Interviewer: A tryptophan sits amid charged and polar side chains in this largely helical site, on a conserved domain protein from Bacteroidales. The binder is a 64-residue minibinder.

The target sequence is: MNRKEELIMCFPLNLKEDVQVVIDNLKIKDKDIHERSYSVKINDILLTIPERIYFSEPVSGNLTTIQKHILDCIFTRHDNGFIRQKHLHNLLFCTEYWVIPFSFRLLGEYVKDILIDIKIHLENNIENYLDFISENNVFYNRTRSQMISYWDCYYREECPNLKSYIGFHIFSDLETAYNKRINSPNGQLFT

The starting design is: PPLPDKSFVISFFRRYAERPEEQDEENALLVLRDFRDLFSPEEIARMESLARAGDYASVYALAQ

How is each mutant assessed?

Designer: It is compared with the baseline, the best design so far. All structures here are predicted, and effects on binding are judged from the computed quality of their interfaces, with nothing measured.

Interviewer: Take E26K. In the binder's second helix, E26 forms a salt bridge with the target's K163. What happens when its charge is reversed?

Designer: The predicted effect is strongly negative. The mutant has no reliable placement on the target. A likely reason is that an attraction gives way to repulsion between lysines.

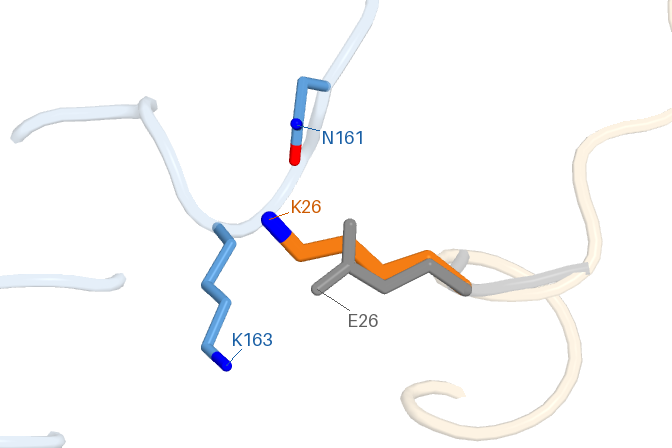
E26K is overlaid on the baseline pose near target N161 and K163, with the old side chain gray, the new one orange and target residues blue. Here and below, any dashes link polar atoms that lie close in one sampled model; only those that persist from model to model count as bonds in the text.

Interviewer: What about F35Y? On the same helix, F35 rests against the target's S145 and I148.

Designer: It has a large negative predicted effect, and the binding pose becomes uncertain. Tyrosine adds only a hydroxyl, so this spot may lack the room or the hydrogen-bond partner that the group needs.

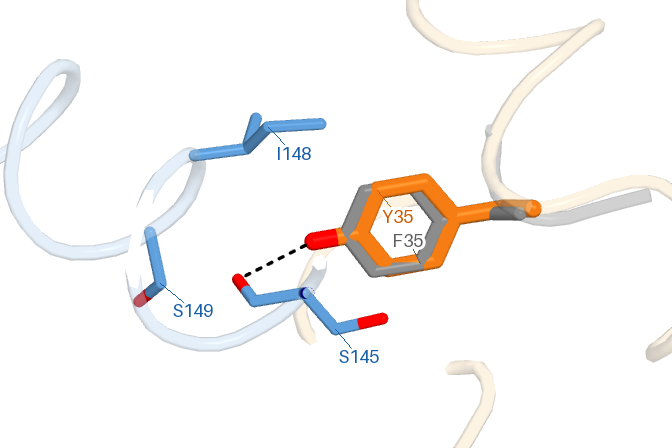
F35Y is shown with target S145, I148 and S149.

Interviewer: Another mutant combines F8N and E26W. F8, in the binder's first helix, lies against the target's I148, S149 and D152, while E26 pairs with target K163.

Designer: Together, their predicted effect is strongly negative. No dependable complex emerges. Losing either the aromatic ring or the salt bridge could be responsible, and this mutant cannot separate them.

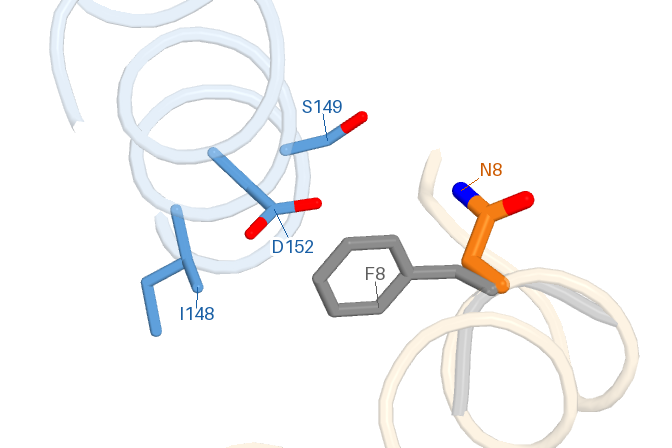
F8N is overlaid on the baseline pose beside target I148, S149 and D152.

Interviewer: And E26Y alone, with tyrosine replacing the partner of target K163?

Designer: The prediction is heavily negative, with the binder's position unresolved. Tyrosine is neutral, so repulsion cannot explain every result here. What lysine, tryptophan and tyrosine all lack is the carboxylate, which suggests that the salt bridge itself matters.

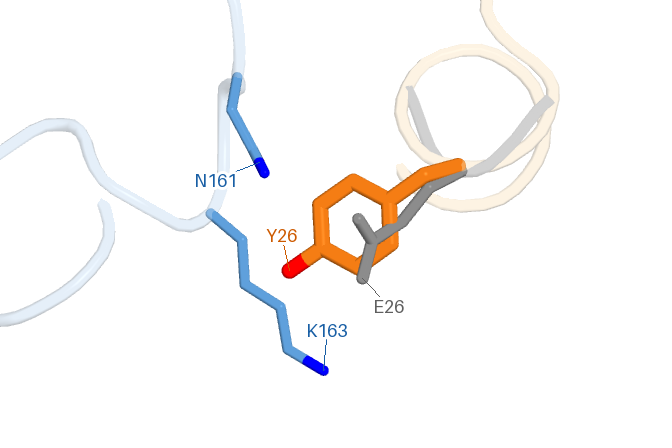
E26Y is superimposed on the baseline pose near target N161 and K163.

Interviewer: N27L and L30W come together in the second helix. N27 touches the target's tryptophan, W151, and hydrogen-bonds to its backbone at P160 and L162. L30 sits against target L162, K163 and F168.

Designer: The pair has a large negative predicted effect and leaves no trustworthy pose. Leucine cannot make an amide side chain's hydrogen bonds, and tryptophan may be too bulky for position 30. Either or both could account for it.

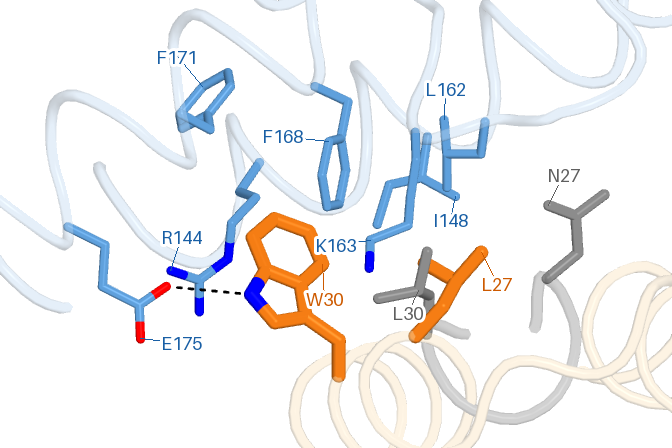
N27L and L30W appear with target residues including I148, L162, K163 and F168.

Interviewer: What of R15L with F35Y? In the first helix, R15 forms a salt bridge with target D152, but also lies against the like-charged target R156. F35 contacts target S145 and I148.

Designer: The predicted effect is again strongly negative, and the complex is poorly defined. F35Y does comparable harm alone, so this says little about R15L, which would remove an attraction along with a possible repulsion.

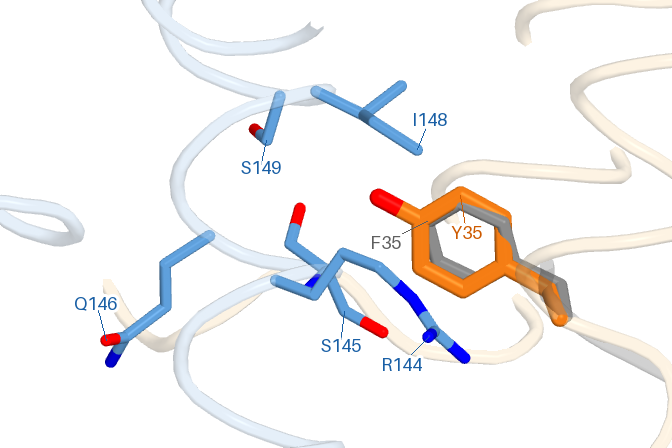
F35Y is overlaid on the baseline pose among target R144, S145, Q146, I148 and S149.

Interviewer: Q23R changes a binder loop residue that has no consistent contact with the target. What follows?

Designer: The predicted effect is essentially neutral. Arginine finds no lasting partner either, which probably explains why little changes. The starting design remains the baseline.

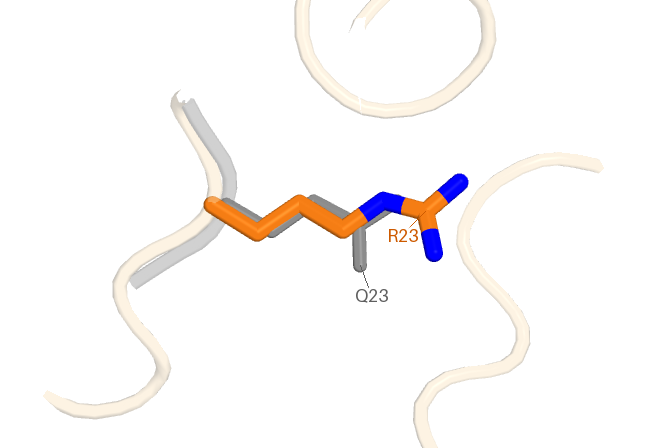
Q23R is shown with no target residue near enough to draw.

Interviewer: F8R puts arginine where the binder's ring meets target I148, S149 and D152. How does that fare?

Designer: Its predicted effect is negative by a wide margin. The binder cannot be placed with confidence. Arginine could in principle pair with D152, but it is probably a poor substitute for a flat, nonpolar ring against I148.

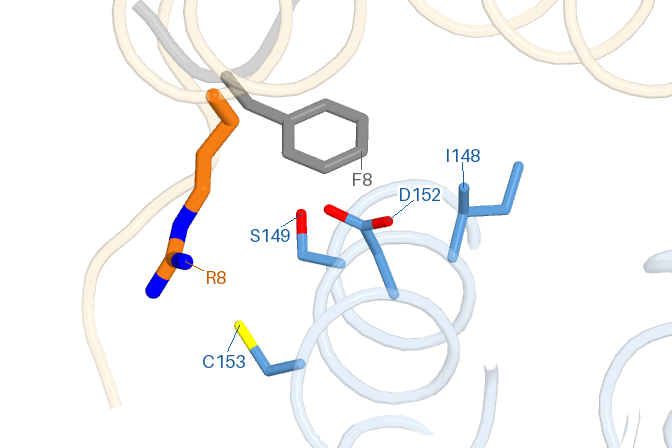
F8R is shown with target I148, S149, D152 and C153.

Interviewer: One helical turn along, F12 leans on target D152. What does F12Y do?

Designer: A large negative effect is predicted, with no settled pose. The added hydroxyl may crowd the interface or disturb the binder's own packing, but the contacts do not reveal the cause.

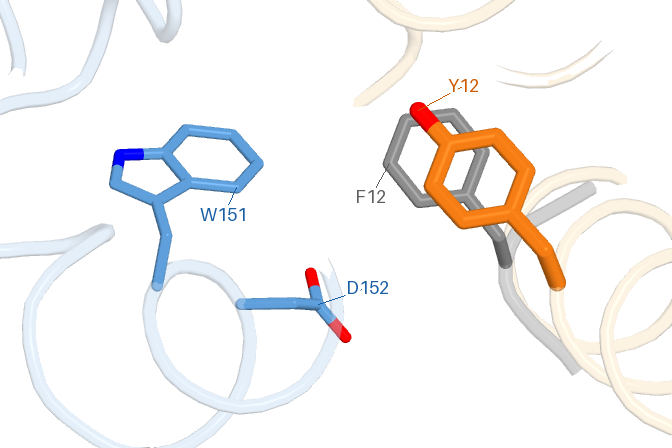
F12Y appears beside target W151 and D152.

Interviewer: L30G removes the side chain that lies against target L162, K163 and F168.

Designer: That comes out strongly negative in the prediction, and the docking is uncertain. Glycine gives up hydrophobic contact and tends to destabilize helices. Position 30 may need a nonpolar side chain of about leucine's size, though the evidence against tryptophan comes only from a double mutant.

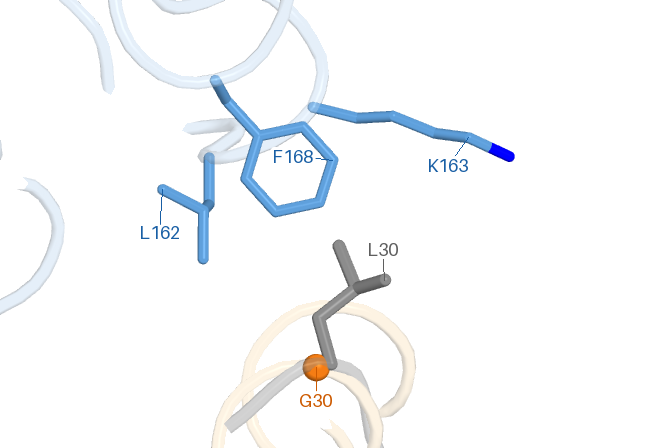
L30G is laid over the baseline pose with target L162, K163 and F168.

Interviewer: Consider K6R with D24N. K6, in the first helix, has no regular target partner, and the loop residue D24 only grazes target P160.

Designer: The predicted effect is positive, and both mutations enter the baseline. N24 hydrogen-bonds to target N161, while R6 still makes no persistent contact. An amide can donate hydrogen bonds as well as accept them, which may suit this target loop. Neither mutation appears alone, however, so the gain belongs to the pair.

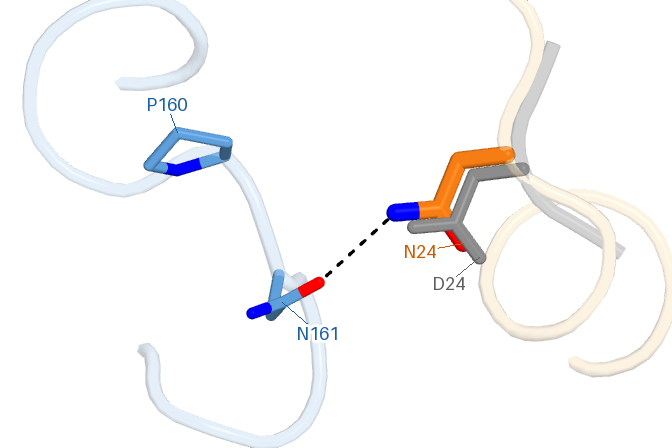
D24N is shown next to target P160 and N161.

Interviewer: On that baseline, what does F8N do by itself, replacing the ring against target I148, S149 and D152?

Designer: The predicted effect is sharply negative, with no credible pose, so F8N does harm even without E26W. Neither a short polar side chain nor a long charged one replaces F8, which points to a need for its hydrophobic surface.

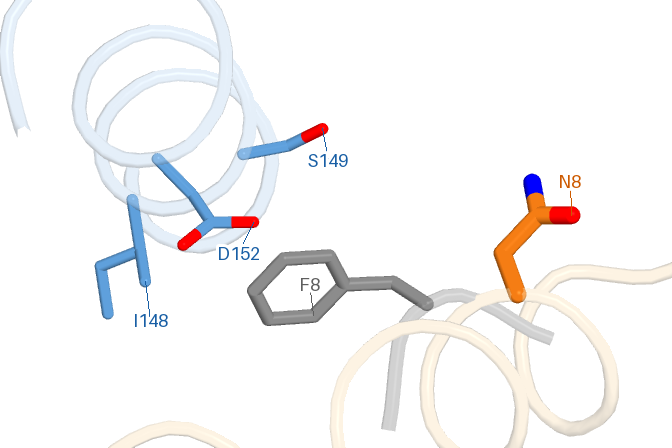
F8N is superimposed on the baseline pose with target I148, S149 and D152.

Interviewer: D5 lies just before the binder's first helix and has no stable contact with the target. What about D5N?

Designer: It carries a large negative predicted effect. The binder's placement becomes unreliable, and the interface contacts do not explain why.

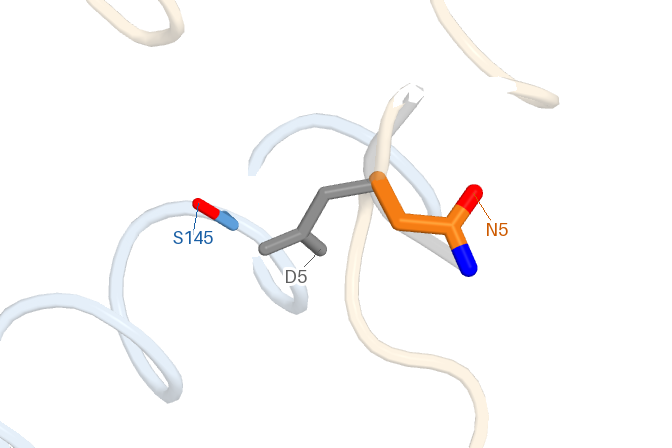
D5N is overlaid on the baseline pose near target S145.

Interviewer: And D5V, putting a nonpolar side chain at that same unengaged position?

Designer: This too is strongly negative in the prediction. V5 merely brushes target S145. Both replacements remove a negative charge, which can stabilize the start of a helix, so D5 may support the binder's own shape.

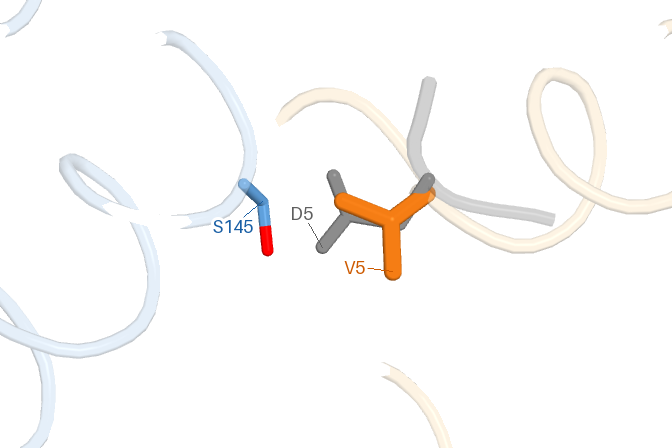
D5V is shown beside target S145.

Interviewer: D34E lengthens an acidic side chain in the second helix. In the current baseline, D34 touches only target I148.

Designer: Here the predicted effect is positive, and E34 is carried forward. It contacts target R144, S145 and I148, forms a salt bridge with R144, and hydrogen-bonds to both the backbone and side chain of S145. The extra methylene probably brings the carboxylate within better reach of these partners, restoring a salt bridge that D34 makes in the starting design. The gain comes even though L30 loses contact with target K163, and F35 with target I148.

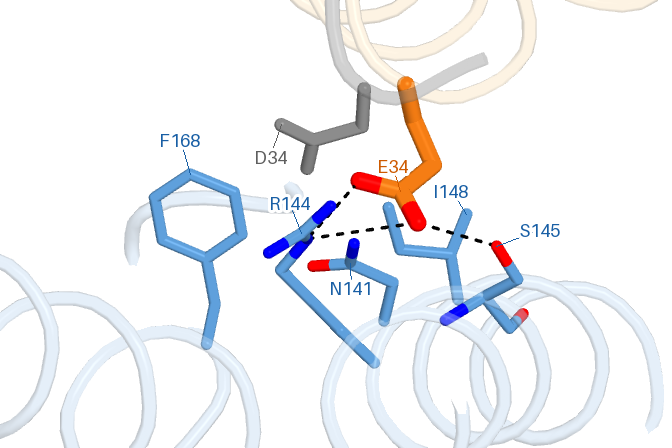
D34E appears among target N141, R144, S145, I148 and F168.

Interviewer: The binder's loop residue E22 forms a salt bridge with target R156. What happens with E22I?

Designer: The predicted effect is large and negative. Isoleucine keeps no regular contact with the target, and the binder shifts position. The salt bridge probably anchors this loop, and may also offset the repulsion between binder R15 and target R156.

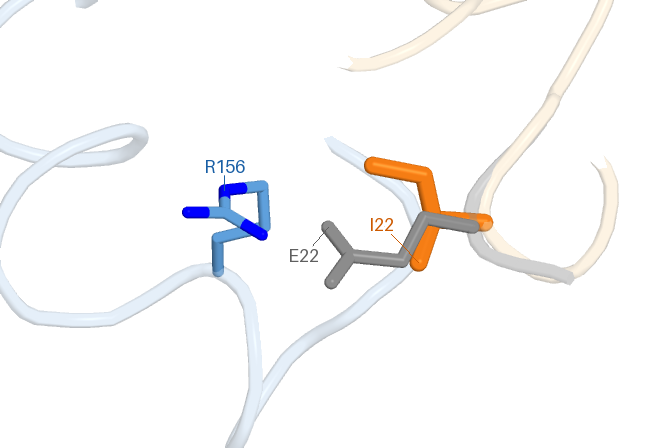
E22I is shown with target R156.

Interviewer: What about P4I? In the binder's N-terminal loop, P4 now rests against target S145 and Q146.

Designer: A positive effect is predicted, so I4 joins the baseline. It keeps those contacts and also reaches target R142. Nearby, the backbone of binder L3 gains a hydrogen bond to target S149, while binder P1 loses contact with target Y150. Isoleucine offers more nonpolar surface, and removing proline's ring may let the loop settle closer to the target helix.

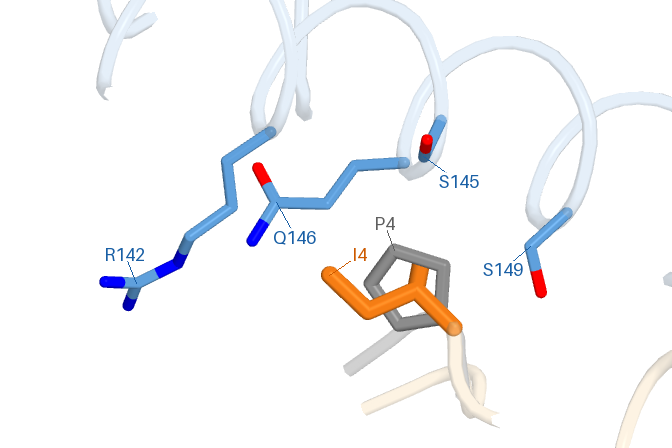
P4I appears with target R142, S145, Q146 and S149.

Interviewer: Which design is best overall?

Designer: The one carrying P4I, K6R, D24N and D34E. Against the start, their combined predicted effect is strongly positive, and the interface is modelled with confidence.

Its sequence is: PPLIDRSFVISFFRRYAERPEEQNEENALLVLREFRDLFSPEEIARMESLARAGDYASVYALAQ

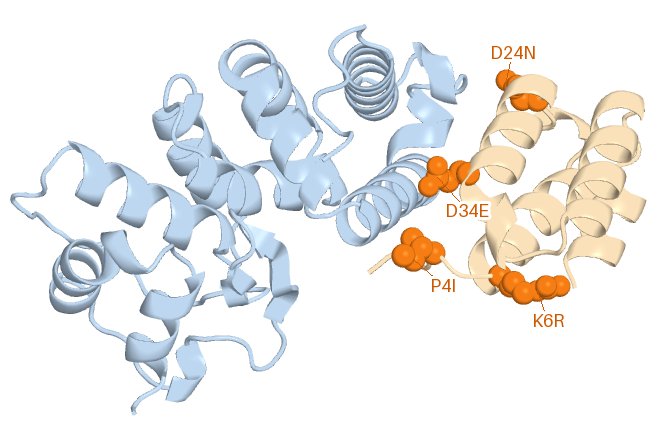
The whole final complex shows the target in pale blue and the binder in pale orange, with side chains that differ from the start as orange spheres.

Interviewer: So what does this target want from a binder?

Designer: The predictions favor nonpolar contacts supported by well-placed charges. Along the target helix from R142 to D152, that means isoleucine at binder position 4 and phenylalanines at 8, 12 and 35. Leucine at 30 covers target L162 and F168.

They also favor glutamates at binder positions 22, 26 and 34, facing target R156, K163 and R144 respectively. Binder R15 and R33 pair with target D152 and E175, and the amides of N24 and N27 hydrogen-bond to the target from P160 to L162, although no single mutation isolates any of those roles.

The changes to avoid, by these predictions, are removing the acid at 22 or 26, adding a hydroxyl to F12 or F35, making position 8 polar, and stripping away the side chain at 30. Aspartate is also favored at binder position 5, even without a lasting contact with the target.